A nanobody against a bacterial globin, swap by swap

The starting design is a 114-residue nanobody that sits on helices and loops of a globin from the Terrabacteria group, using all three CDRs and some framework.

Target sequence: MDPVGLVYKAIGSDEPFYRLVEHFYAGVEKDPILRPLYPEDLAPGKEHLALFLIQRTGGRQTYSEQRGHPRMRQRHMPFKIGRKERDAWIKNMDAALDAVPEFAPHAQTMREFFDSFATFMINQPE

Starting nanobody: QVQLVESGGGLVQAGGSLRLSCAASGSIDNFNLLGWYRQAPGKQRELVAAINPFGLLNYADSVKGRFTLSRDNAKNTVYLQMNSLKPEDTAVYYCNVESKGDYWGQGTQVTVSS

Predicted complex (target, then binder):
């Protein structure tokens, strides 16, 4: 059983995911540790992260339909993020979760996911 | 399918600047990885700059602080602003988009003279 994969159905709509992402990137904008890791225009990343989370939590598969199936393994793409940056990422996402009431019943599940996600996606562990 | 065409390369003196452009025939918004690679004679192709779907940037240590990846979605164009150029930056630069497929441009030559 995948508890993360049940969250979308429990929340019931896309809109709280977009609010979550808006809060997260508002935090990124103000965070001197994270801001240099992102481009000047944050809008594409917001859209992509919202679609990814909707899909990961059991909603529409728009994210993979737009990008194709699992990543092409033709080369290494290392993203070198230190502990400081990872912790800042998690702190900002935790704050975003607190700001969106629809996520309150799912807070433990989502925090555990984001902790693993930040380690995996940011560090590209292989 | 997406076609990529690089431009903006050329000969420049050390300390100078160039801006590379990569024009795409279609949308570059839906990607798994978007970036620039380079290959100097006798060397393997290496990552210069990349961005993931969520906006995280990665730069090679040798270019960090000097090069900036950006894009203009309305023009389906990716840029690499290269400042404080060094002879060691001499290479063919390639644009890459990984999405439903893995797309590469033909490359543009950058030559930095001392």

Residues are numbered sequentially along each chain, not by an antibody scheme. CDR1 lies against target H48, Q66 and R67, CDR2 tucks F54 into a largely hydrophobic pocket, and CDR3 reaches target E65 to R67 and Q74. All structures and binding outcomes here are computed, not measured. Each variant is made from the best design so far, called the parent, and swaps always refer to the nanobody.

The first variant is N30H+P53Y. In CDR1, N30 rests on target Q66; in CDR2, P53 lies against target H48 and hydrogen-bonds to it through the backbone. Predicted affinity falls sharply. Y53 adds contact with target Y63 and R67, but binder F31 loses its backbone bond to R67. The larger ring may crowd the loops, though neither swap is isolated.

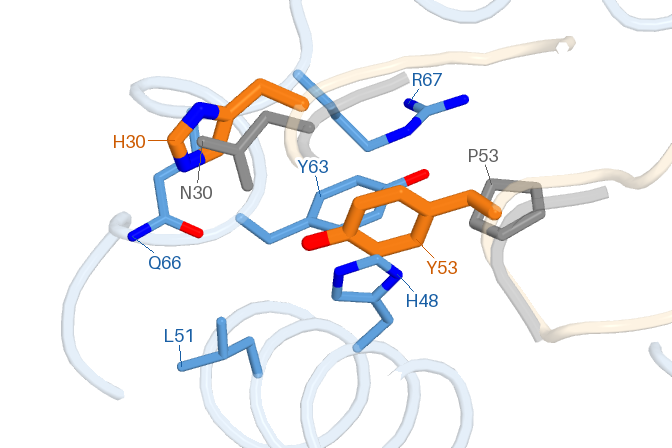
N30H+P53Y near target H48, Y63, Q66 and R67, with old side chains gray, new ones orange and target residues blue. Here and below, any dashes link polar atoms that lie close in one sampled model; the text counts only contacts that most of the models share.

N30F+F54L changes the same neighbor of target Q66, along with the ring that sits among target H48, L49, F52, Y63 and F117. The variant underperforms severely in silico. It has no reliable pose, so poorer filling of the pocket is only a plausible guess.

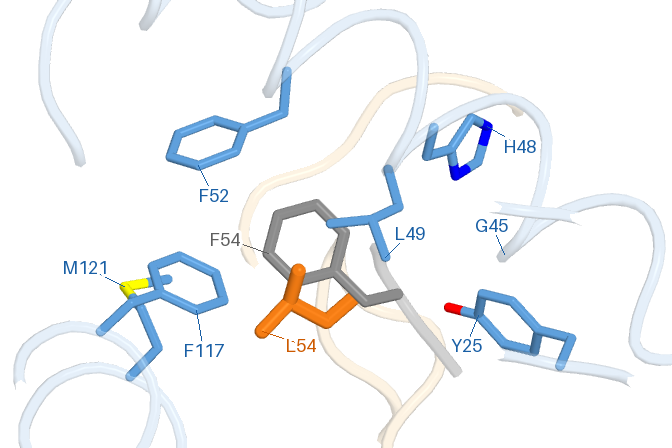
F54L, laid onto the parent's pose, among target H48, L49, F52 and F117.

N58G removes a CDR2 side chain that touches target F79 and hydrogen-bonds to the backbone of target P78. The modelled interface improves, and this variant becomes the parent. G58 only grazes F79, while binder L56 gains contact with target I81. Glycine may let the neighboring segment settle more comfortably, outweighing the lost bond.

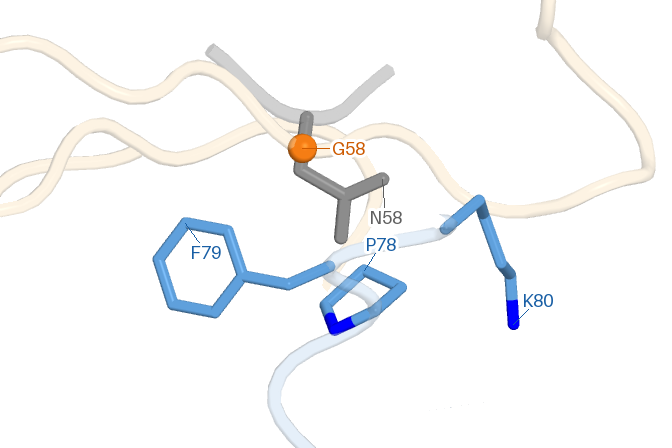
N58G beside target P78, F79 and K80.

N32D+P53E puts acids in place of N32, which touches target R67 and bonds to its backbone, and the proline against target H48. This variant is predicted to bind worse. D32 forms salt bridges with target R67 and R75, and E53 bonds to target Y63, but binder L33 leaves target M77. Stripping water from two charges may cost more than the new pairings repay.

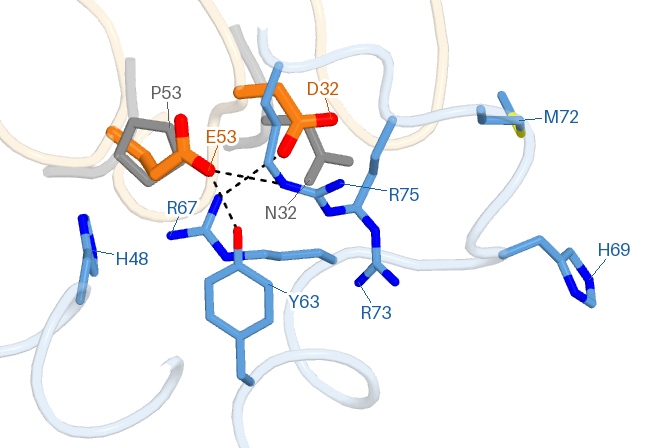
N32D+P53E with target H48, Y63, R67 and R75.

G55W places a large ring at a CDR2 glycine that only brushes target L37, Y38, P39 and G45. The predicted effect is negative. The tryptophan spreads over a target patch including Y38, P39, P44 and H48 and bonds to the backbone of D41, yet binder P53 loses its packing against H48 and binder F31 its bond to target R67. The added surface seems to come at the expense of the existing fit.

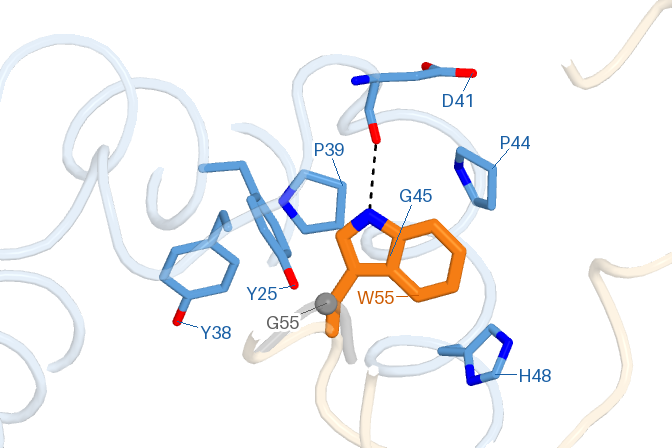
G55W among target Y38, P39, D41, P44 and H48.

D29Y+N30D alters adjacent CDR1 residues: D29, whose backbone bonds to target H48, and N30, against target Q66. Predicted affinity rises, and both swaps join N58G in the parent. Y29 keeps the backbone bond, lies on target P44, E47 and H48, and hydrogen-bonds to E47. D30 adds a bond to H48 and a salt bridge with target R67. Shifting the acid away from a glutamate and toward an arginine probably suits the local charges, although the credit belongs to the pair.

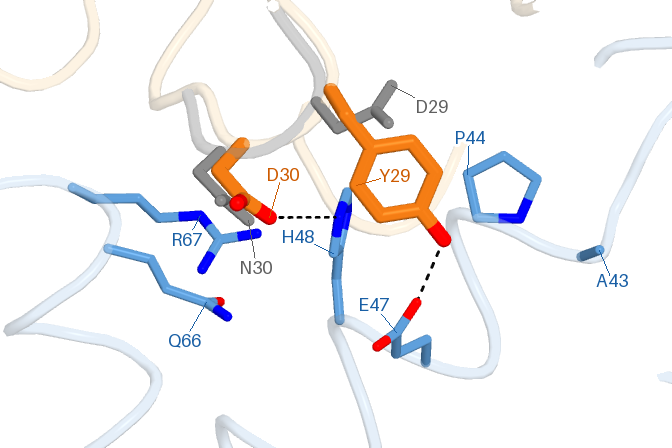
D29Y+N30D with target P44, E47, H48, Q66 and R67.

F31Y+F54L changes a CDR1 residue whose backbone bonds to target R67, together with the pocket phenylalanine. The modelled interface deteriorates markedly. Y31 retains its bond, and L54 still touches target L49 and F117 but no longer H48, F52 or Y63. An underfilled pocket would fit both variants carrying F54L, though neither tests it alone.

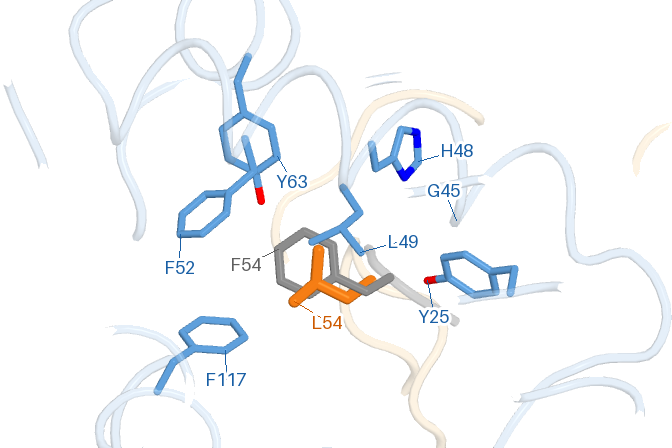
F54L among target H48, L49, F52, Y63 and F117.

D30I replaces the aspartate that bonds to target H48 and pairs with target R67. The variant underperforms in silico. Isoleucine lies against target Q66 and R67 but makes neither polar interaction, which suggests that this site rewards charge and hydrogen bonding over simple contact.

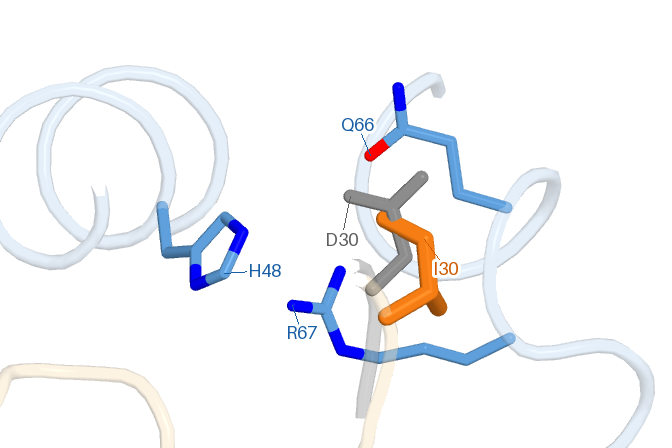
D30I beside target H48, Q66 and R67.

Y29F removes just the hydroxyl from the tyrosine that bonds to target E47. Predicted affinity falls. The ring stays on target P44 and H48, but contact with E47 disappears, so the hydroxyl appears to make a contribution of its own.

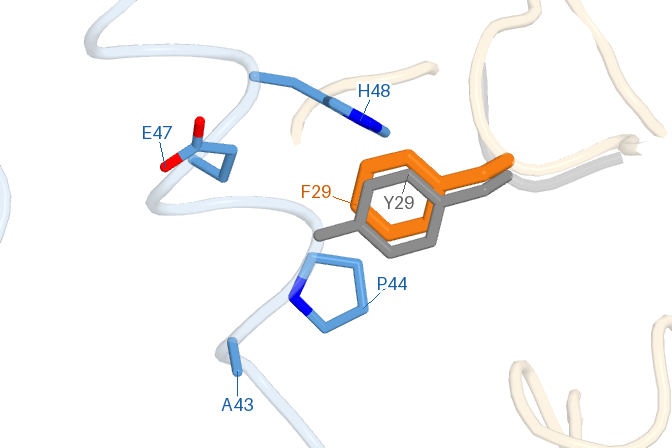
Y29F beside target P44, E47 and H48.

F31T puts a small, branched side chain on the residue whose backbone bonds to target R67. The predicted effect is strongly negative. That bond survives, but binder L33, P53 and L56 lose their packing against target R75, H48 and I81, respectively. The phenylalanine may therefore brace the binding loops from within.

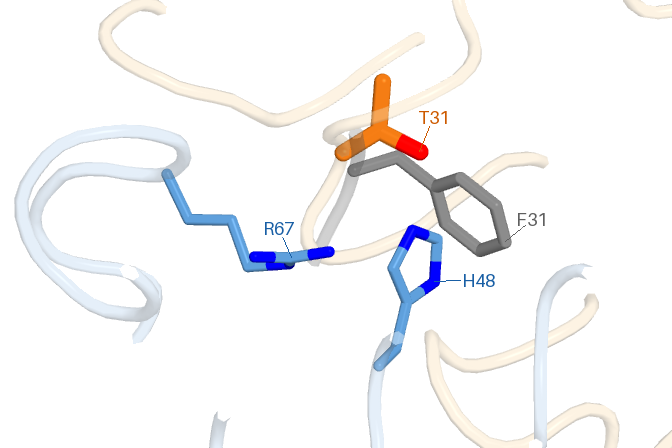
F31T near target H48 and R67.

E98P changes a CDR3 glutamate that runs along target R73, Q74 and R75 and bonds to the backbone of the latter two. The variant is predicted to bind far worse, and no dependable pose emerges. Proline cannot reproduce glutamate's hydrogen bonds and restricts the backbone, either of which could unsettle CDR3.

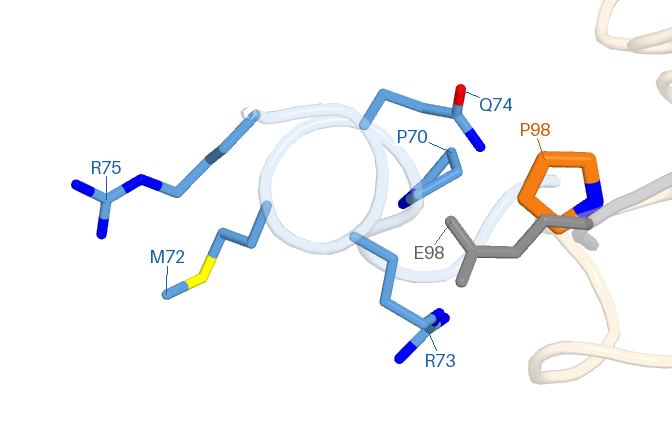
E98P with target R73, Q74 and R75.

D30N+P53R neutralizes the partner of target R67 and puts a long, positive side chain at the proline touching target H48. The modelled interface deteriorates greatly, and the pose shifts. N30 hydrogen-bonds to H48 and R67 without a salt bridge, while R53 leaves H48 for target Y63 and P70. Both bulk and extra positive charge may be unwelcome near this arginine-rich surface.

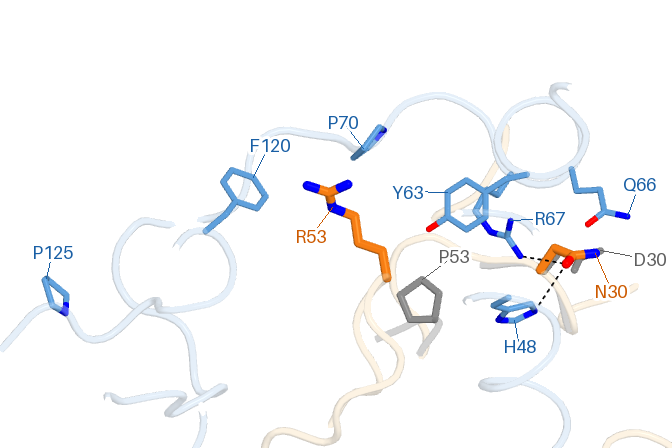
D30N+P53R with target H48, Y63, R67 and P70.

D30S+P53Q brings neutral polar residues to the same positions, where the parent's aspartate meets target H48, Q66 and R67 and its proline meets H48. Predicted affinity falls steeply. S30 keeps only the contact with Q66, and Q53 adds a bond to target Y63. That bond apparently cannot make up for giving up the aspartate and the proline.

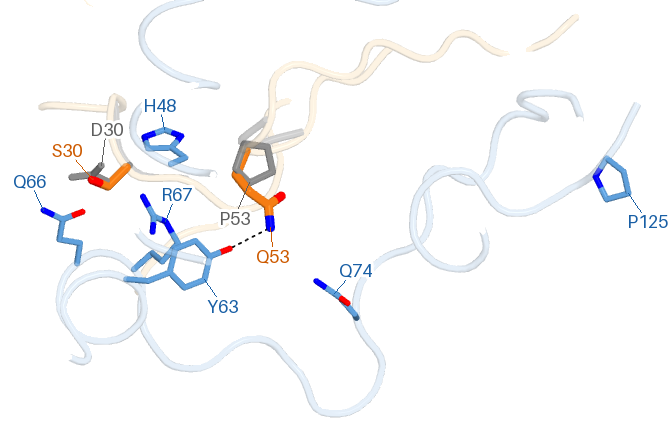
D30S+P53Q with target H48, Y63, Q66 and R67.

L57W enlarges a CDR2 leucine that lies along target L37, Y38 and P39 and pairs backbone to backbone with L37. The variant underperforms by a wide margin in silico. Tryptophan keeps all these contacts, so they do not explain the result. Farther away, binder E98 loses contact with target R73, and binder D102 its salt bridge with target R75.

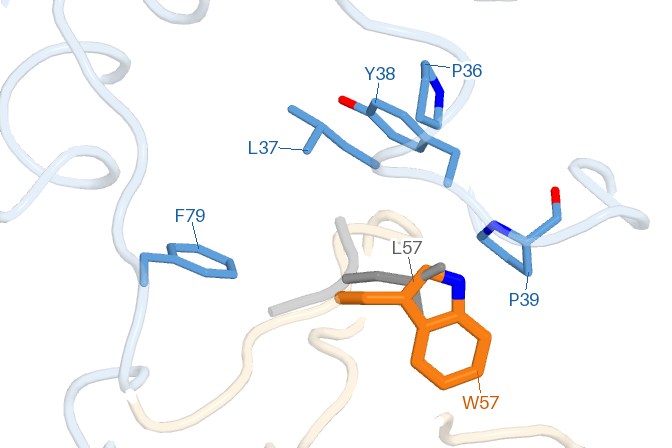
L57W along target L37, Y38 and P39.

L33Y swaps the CDR1 leucine nestled against target R75, H76 and M77. Binding is predicted to be much worse. Tyrosine retains only R75, and binder D30 loses its bond to target H48. The long, flat ring probably fits this target loop less well than a compact aliphatic group.

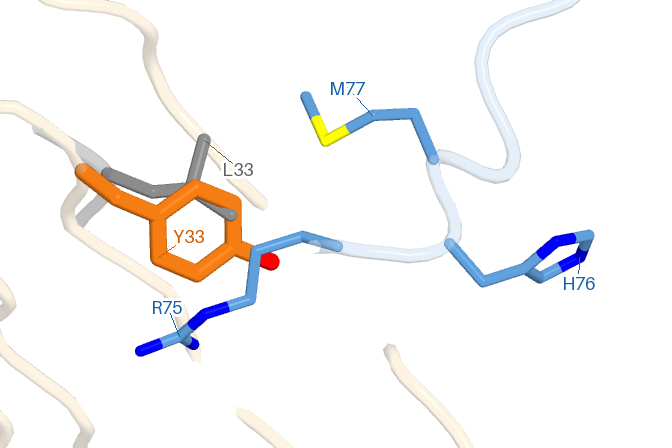
L33Y beside target R75, H76 and M77.

L56D introduces a charge where a CDR2 leucine touches target L37, Y38 and I81. The predicted effect is severely negative, and the complex cannot be modelled with confidence. A carboxylate would likely be costly to bury in such a hydrophobic patch.

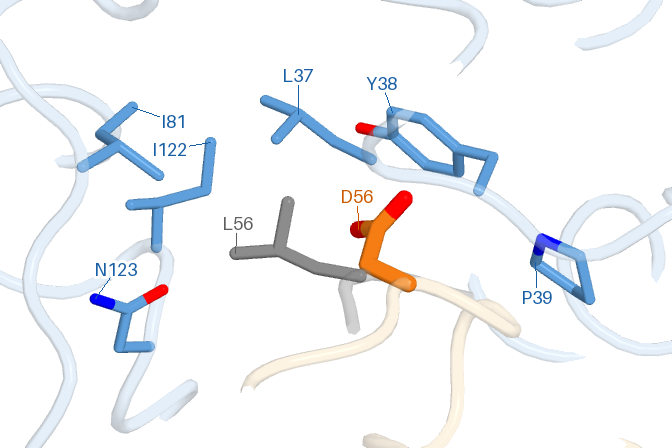
L56D, laid onto the parent's pose, near target L37, Y38, I81 and I122.

P53V changes only the proline that rests on target H48. The modelled interface deteriorates substantially. Valine holds H48 and reaches target R67, but binder D30 loses its bond to H48 and binder F54 its contact with target Y63. Proline's rigidity may position the loop, which would fit the predicted loss in every variant that replaces it.

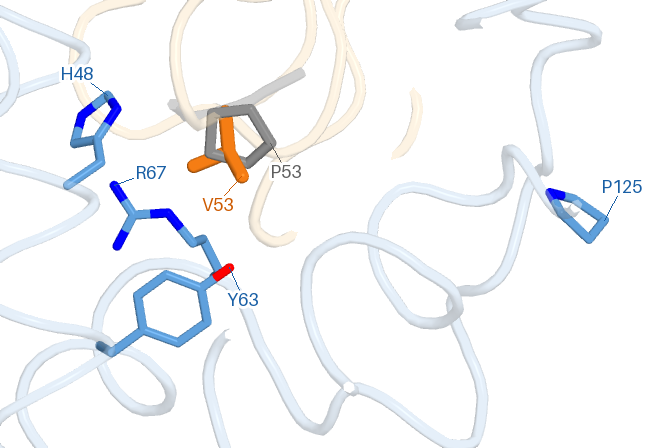
P53V near target H48, Y63 and R67.

The best design overall is D29Y+N30D+N58G. It is predicted to bind far better than the starting nanobody, and its interface is modelled with confidence.

Final nanobody: QVQLVESGGGLVQAGGSLRLSCAASGSIYDFNLLGWYRQAPGKQRELVAAINPFGLLGYADSVKGRFTLSRDNAKNTVYLQMNSLKPEDTAVYYCNVESKGDYWGQGTQVTVSS

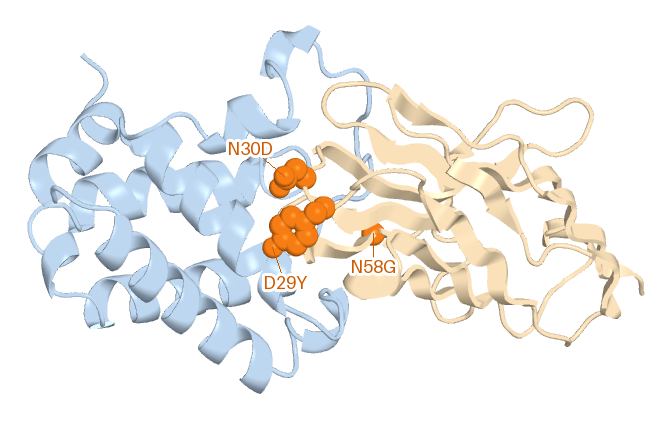
The whole final complex, with the target pale blue, the nanobody pale orange and the side chains that differ from the start as orange spheres.

For this globin, the predictions favor a hydrophobic CDR2: proline at 53, phenylalanine at 54 to fill the pocket lined by target L49, F52, Y63 and F117, and leucines at 56 and 57 against target L37 and Y38. Glycine is preferred to tryptophan at 55 and to asparagine at 58. In CDR1 they favor tyrosine at 29 to bond with target E47, aspartate at 30 for target H48 and R67, phenylalanine at 31 and a compact leucine at 33. In CDR3, the favored design keeps the acids E98 and D102 against the target's R73 to R75 loop.

The predictions argue against charge at binder position 56, proline at 98, a small side chain at 31, bulky rings at 33, 55 or 57, and replacing P53. Extra contacts alone are a poor guide, since several variants gain them, disturb the fit nearby and are predicted to bind worse.